Side-chain choices for a minibinder against a Prochlorococcus DUF2499 protein

The target is a DUF2499 domain-containing protein from Prochlorococcus, possibly a single domain of it. Its site is mostly helical, with polar side chains set among aliphatic and aromatic ones.

Target sequence: MHELSFGTWLIHISSVIEWIFSIFIIYKISTFKNFNIYYWLSLAMIPNLIGAMCAITWHIFDNQTALYGLVTLQGIFTFIGNSTLAIAAFAIYKYEESYL

Starting binder: SKREPKETRNGYVQIQIEALEMVKANVAKAEREARSGSPAALRRLRQARAELRIFEFFYSKAIVLGAMYHHVLDRA

The 76-residue binder has two helices, and the second supplies most of the starting interface. All structures and effects on binding here are computed, so they are plausible estimates and not measurements. Each design makes one or more swaps in the incumbent, the best binder so far, and is compared with it. Swaps carry forward only when a design becomes the incumbent.

1. Glycine in place of Phe55 scores level with the starting binder. The ring, on the second helix, rests against target Thr8 and Ile11, whereas glycine only grazes target His12. That packing appears dispensable, but removing it brings no gain by itself.

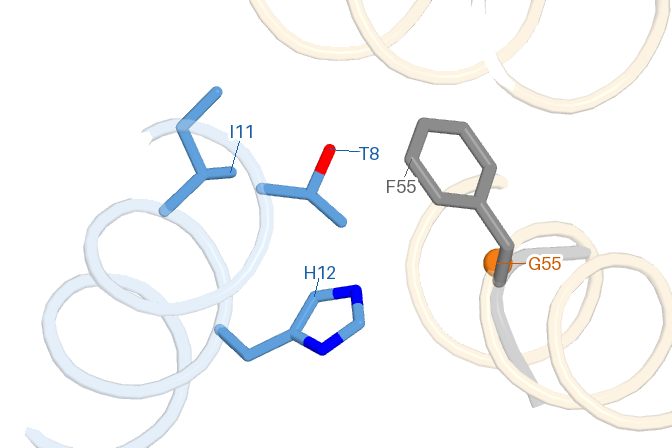
Glycine in place of Phe55 near target Thr8, Ile11 and His12, with the old side chain gray, the new residue orange and the target blue. In every panel, a dashed line is a polar contact in that particular model; a bond that most other predictions lack is treated as absent in the text.

2. Valine in place of Arg9, with glutamate in place of Ile54, scores far below the incumbent. Arg9, on the first helix, has no steady partner, while Ile54 lies against target Ala55 and Trp58. Burying a charge there may be costly, but the variant has no reliable modelled placement to confirm this.

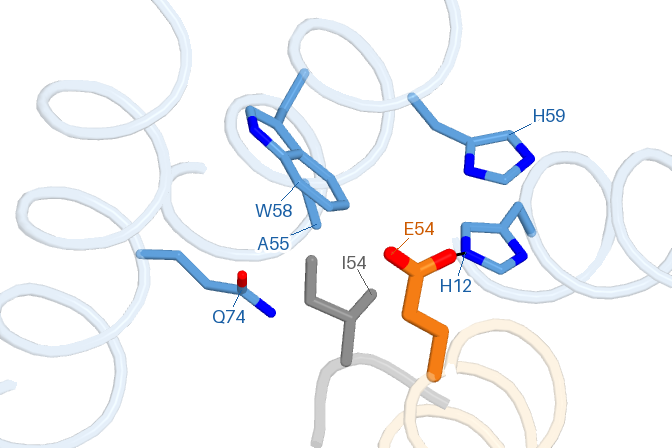
Glutamate in place of Ile54, with target His12, Ala55, Trp58 and His59.

3. Glutamate in place of Ile54, now with valine in place of Tyr59, is inferior by the score. The nonpolar side chain at 54 is again lost, while binder Tyr59 has no lasting target contact to lose. The binder's position is uncertain, and neither swap can be blamed alone.

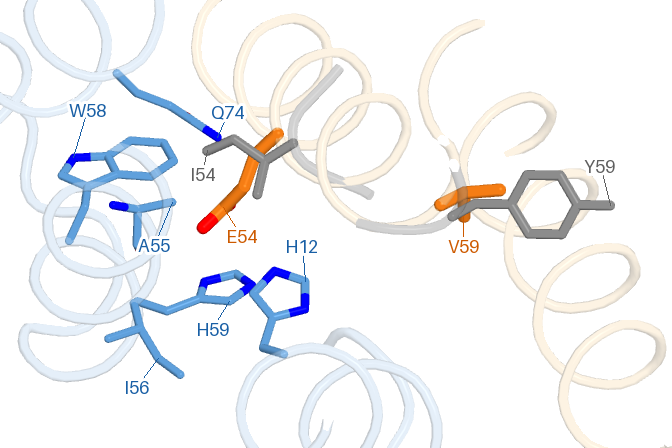
Glutamate in place of Ile54 and valine in place of Tyr59, with target His12, Ala55, Trp58 and His59.

4. Lysine in place of both Glu51 and Arg75 is computed to be unfavorable. Glu51 touches target Leu4 and Trp58 and hydrogen-bonds to Asn63; Arg75 lies on target Phe35 and forms a salt bridge with Glu96. One swap reverses a charge, and the other gives up arginine's broad bonding group. Either could matter, but the new contacts cannot be read reliably.

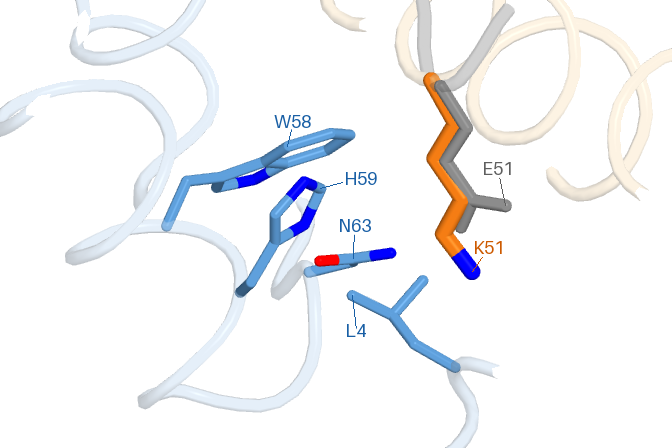
Lysine in place of Glu51, overlaid on the earlier pose beside target Leu4, Trp58 and Asn63.

5. Valine in place of both Arg9 and Tyr59 scores below the incumbent. Neither original residue steadily touches the target, and the variant's placement is doubtful, so contacts do not explain the result. Valine's modest helix propensity is one possible cause.

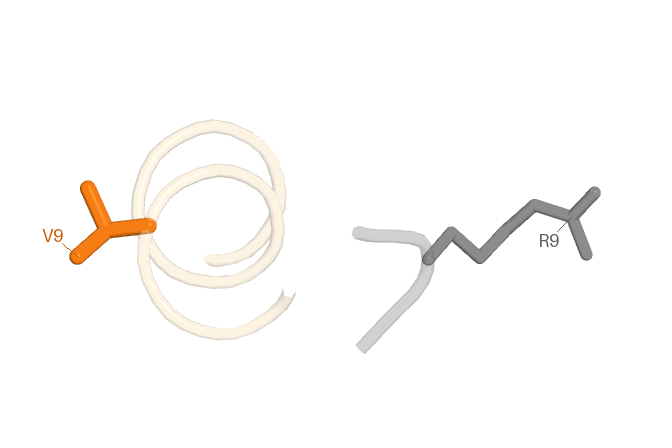
Valine in place of Arg9, overlaid on the earlier pose, with no target residue close enough to draw.

6. Valine in place of Tyr69 is superior by the score and gives a new incumbent. Late in the second helix, tyrosine presses on target Ser22, which valine only brushes. Binder Lys61 gains a hydrogen bond to target Asn48 and binder Val72 reaches target Ile26, although binder Arg53 loses its bonds to target Gln74 and the Val71 backbone. The smaller side chain may let this end of the helix settle closer.

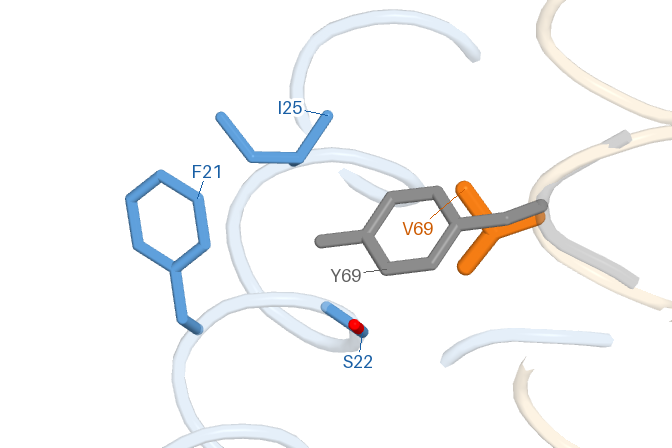
Valine in place of Tyr69, with target Phe21, Ser22 and Ile25.

7. Leucine in place of Lys61, with tryptophan in place of Met68, is computed to be strongly unfavorable. Lys61 hydrogen-bonds to target Asn48 and Asn82, and Met68 fits against target Trp19 and Met45. Leucine cannot make those bonds, and a rigid indole may crowd a space that suits flexible methionine. With no dependable model of the complex, both reasons remain inferences.

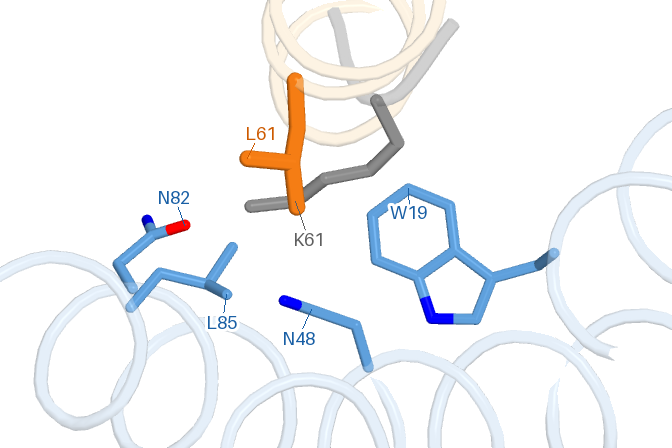
Leucine in place of Lys61, overlaid on the earlier pose near target Trp19, Asn48 and Asn82.

8. Glutamate in place of Ile54, with glycine in place of Phe55, scores far above the incumbent, and both swaps carry forward. Position 54 trades packing on target Ala55 and Trp58 for hydrogen bonds to target His12 and His59, whose imidazoles are good partners for a carboxylate. Gly55 keeps only a faint touch on target Ile11. The binder shifts, moving its Tyr12 from target Ile11 toward Ser15 and Glu18. Glycine alone is neutral in design 1, and glutamate fares poorly beside Phe55 in designs 2 and 3, so removing the ring may let glutamate reach the histidines. Those designs differ at other positions too, which leaves the coupling unproven.

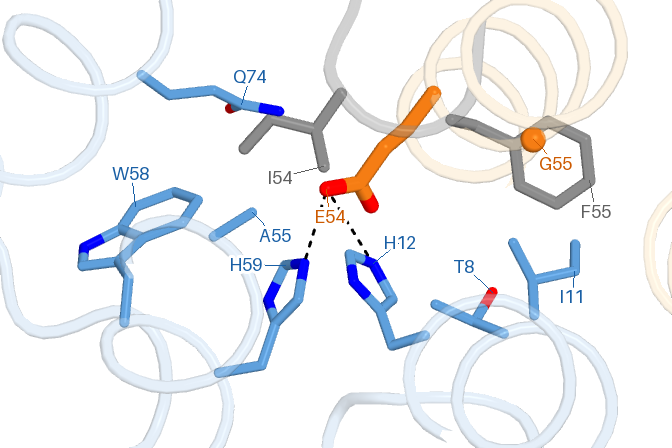
Glutamate in place of Ile54 and glycine in place of Phe55, with target Ile11, His12, Trp58 and His59.

9. Glycine in place of Glu51, with isoleucine in place of Leu65, is far inferior by the score. In the shifted pose, Glu51 hydrogen-bonds to target Ser5 and Thr8, and Leu65 sits among target Glu18, Trp19 and Ser22. Glycine removes the bonding group and may loosen the helix, while isoleucine moves bulk toward the backbone. The variant's own contacts are too uncertain to interpret.

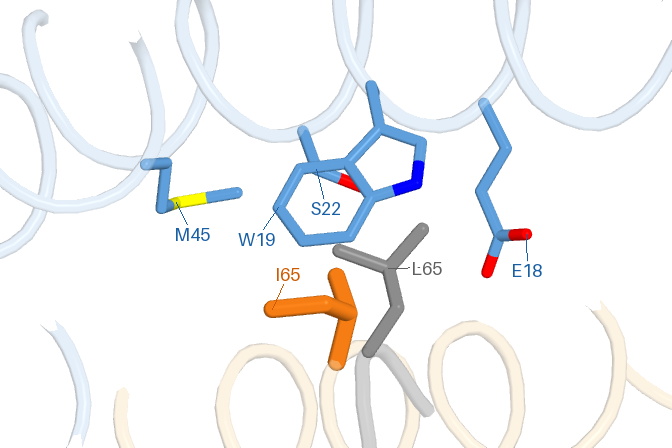
Isoleucine in place of Leu65, with target Glu18, Trp19, Ser22 and Met45.

10. Serine in place of Phe58, with phenylalanine in place of His71, scores far below the incumbent. Phe58 fills the space among target Ile11, His12, Ser15 and Ala52, where serine offers only a hydrogen bond to Ser15. His71 bonds to target Tyr38 and Glu96, which phenylalanine merely skims. A likely cavity and the lost polar pairing could both contribute.

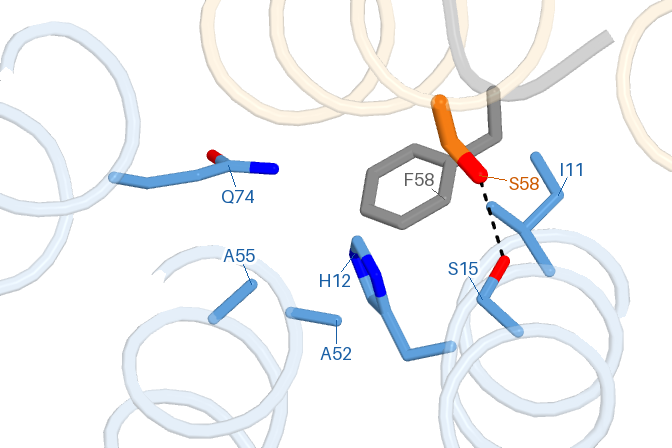
Serine in place of Phe58, with target Ile11, His12, Ser15 and Ala52.

11. Leucine in place of Tyr12, with glutamine in place of Lys61, leaves the score about unchanged. Leucine retains contact with target Glu18 but not Ser14 or Ser15. Glutamine leans on target Trp19 and lacks lysine's bonds to target Asn48 and Asn82. Those bonds therefore seem inessential, unless one swap offsets the other.

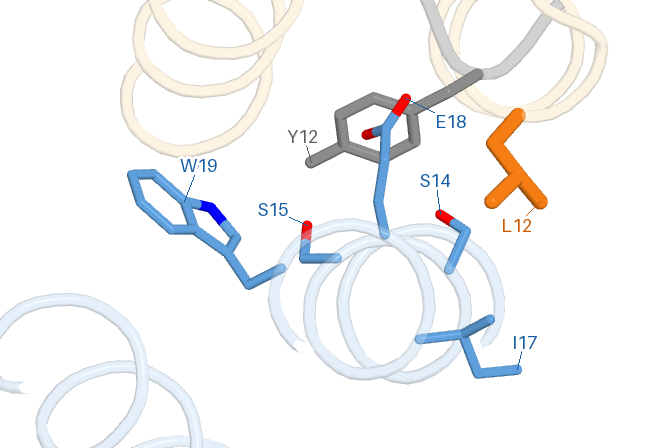
Leucine in place of Tyr12, with target Ser14, Ser15, Ile17 and Glu18.

12. Glutamate in place of Ala28 is computed to be neutral. Neither residue makes steady contact with the target from this first-helix position, so the added charge probably faces solvent.

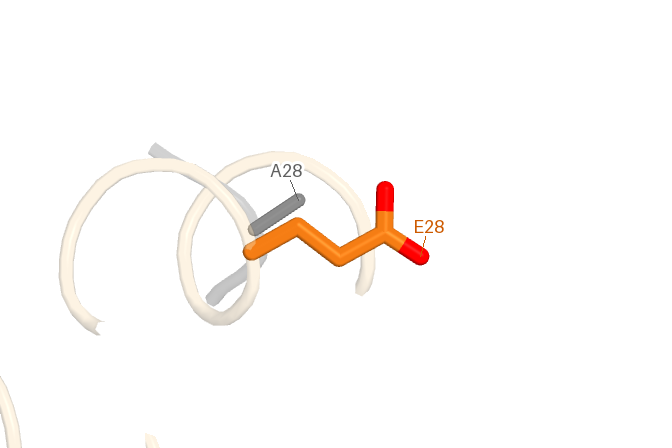
Glutamate in place of Ala28, with no target residue near enough to show.

13. Methionine in place of Glu51 is inferior by the score. It keeps contact with target Leu4 and adds target His59, but loses the hydrogen bonds to target Ser5 and Thr8, including one to the Ser5 backbone. This single swap suggests that nonpolar packing cannot replace a hydrogen-bond acceptor where the target's helix begins.

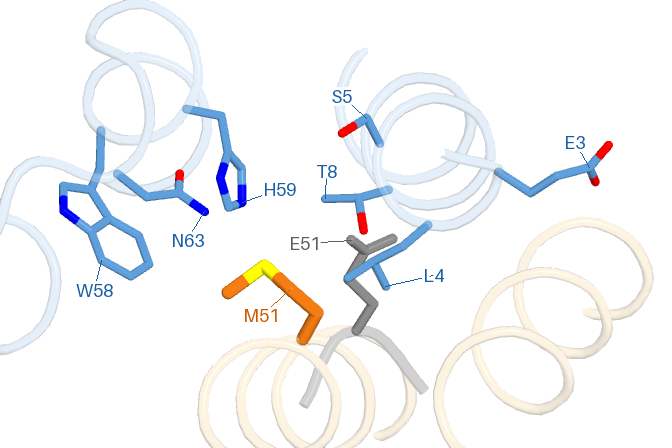
Methionine in place of Glu51, with target Leu4, Ser5, Thr8 and His59.

14. Valine in place of Arg9, with leucine in place of Tyr12, scores above the incumbent and replaces it. Where arginine has no steady partner, Val9 meets target Phe21. Leu12 leaves target Ser14 and Ser15 for Ile17, keeping Glu18. Binder Pro5 and Thr8 also settle on target Phe21, while binder Gln16 gives up bonds to target Ile11 and Ser14. The first helix seems to gain a nonpolar patch. Neither swap yields a gain in its earlier pairings, so they may work together.

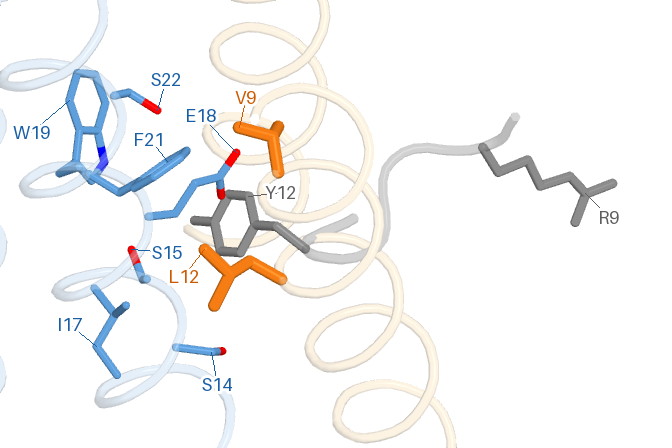
Leucine in place of Tyr12 and valine in place of Arg9, with target Ile17, Glu18 and Phe21.

15. Valine in place of Leu65 roughly ties with the incumbent. It still touches target Glu18 and Trp19, exchanging Ser22 for Met45. Branching near the backbone is thus tolerated here, which points toward Gly51 as the larger problem in design 9.

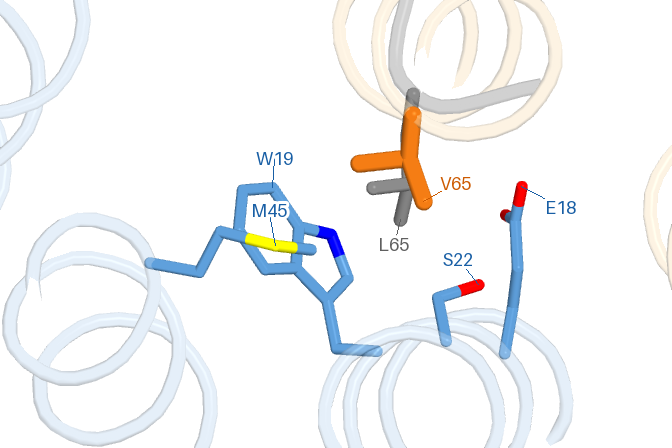
Valine in place of Leu65, with target Glu18, Trp19, Ser22 and Met45.

16. Aspartate in place of Leu12, with histidine in place of Phe57, is computed to be unfavorable. Aspartate loses target Ile17 and hardly reaches target Glu18, whose like charge may repel it. Binder Pro5 and Val9 also leave target Phe21. Histidine only grazes target Thr78, against which phenylalanine packs, so the cost could come from either helix.

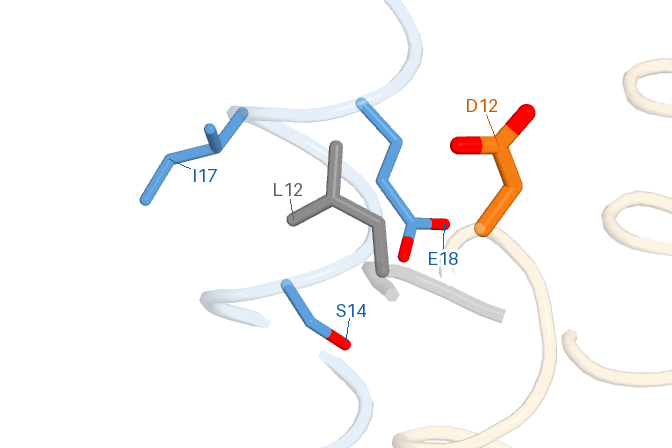
Aspartate in place of Leu12, with target Ser14, Ile17 and Glu18.

17. Aspartate in place of Asn26 makes no clear difference to the score. Both side chains just brush target Ser5, so this first-helix position seems too peripheral for its charge to count.

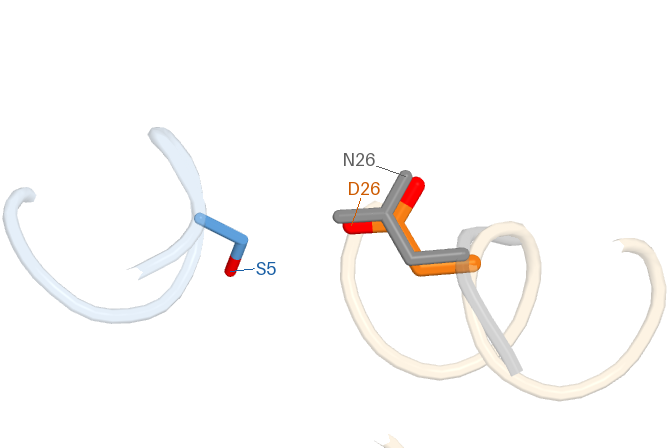
Aspartate in place of Asn26, beside target Ser5.

18. Isoleucine in place of Asn26, with serine in place of Val72, scores on a par with the incumbent. Isoleucine makes fuller contact with target Ser5. Serine keeps target Tyr38 but loses Ile26 and Ile29, and binder His71 loses its bond to target Glu96. The effects may cancel, or each may be small.

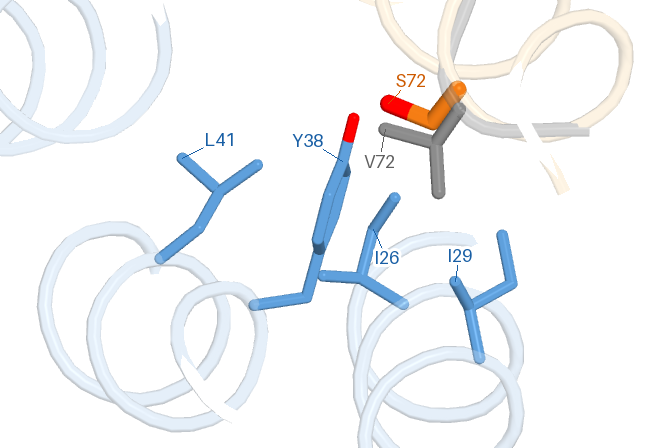
Serine in place of Val72, with target Ile26, Ile29 and Tyr38.

19. Valine in place of Ile15 is neutral by the score. Isoleucine scarcely meets target Ser14, whereas valine rests on target Leu10 and Ser14. The added contact brings no predicted benefit, and the incumbent stands.

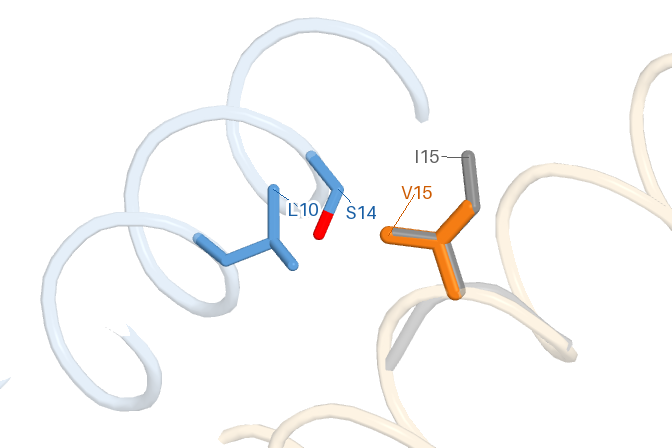
Valine in place of Ile15, with target Leu10 and Ser14.

The best overall is design 14, which scores far above the start and has a confidently predicted interface. It carries Val69 from design 6, Glu54 and Gly55 from design 8, and its own Val9 and Leu12.

Final binder: SKREPKETVNGLVQIQIEALEMVKANVAKAEREARSGSPAALRRLRQARAELREGEFFYSKAIVLGAMVHHVLDRA

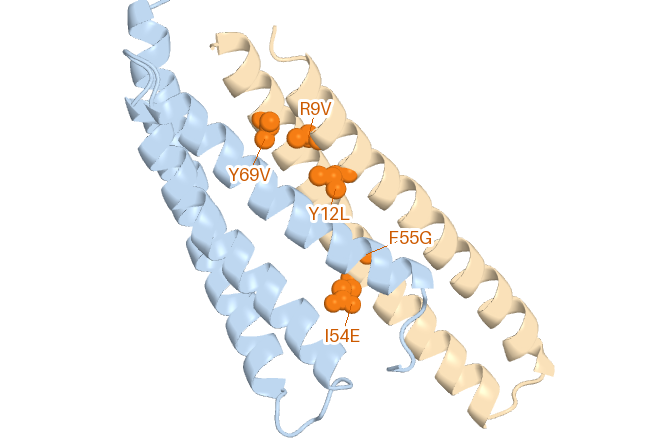
The whole final complex, with the target pale blue, the binder pale orange and side chains that differ from the start as orange spheres.

The predictions favor a second helix with two carboxylates: Glu51 for target Ser5 and Thr8, and Glu54 for target His12 and His59, the latter accompanied by glycine at 55. They prefer valine to tyrosine at binder position 69, opposite target Ser22. On the first helix, they favor the aliphatic pair Val9 and Leu12 against target Phe21 and Ile17.

The favored binder also keeps aromatic rings at 57 and 58, flexible methionine at 68, hydrogen-bonding histidine at 71 and arginine at 75, though the evidence for each comes from paired swaps. Binder positions 15, 26, 28 and 65 allow some variation, and Gln61 and Ser72 are tolerated in the pairings tried. The predictions argue against removing the acceptor at 51 and, less directly, against an acid at 12, a small residue at 58, a bulky ring at 68, or Glu54 while Phe55 remains.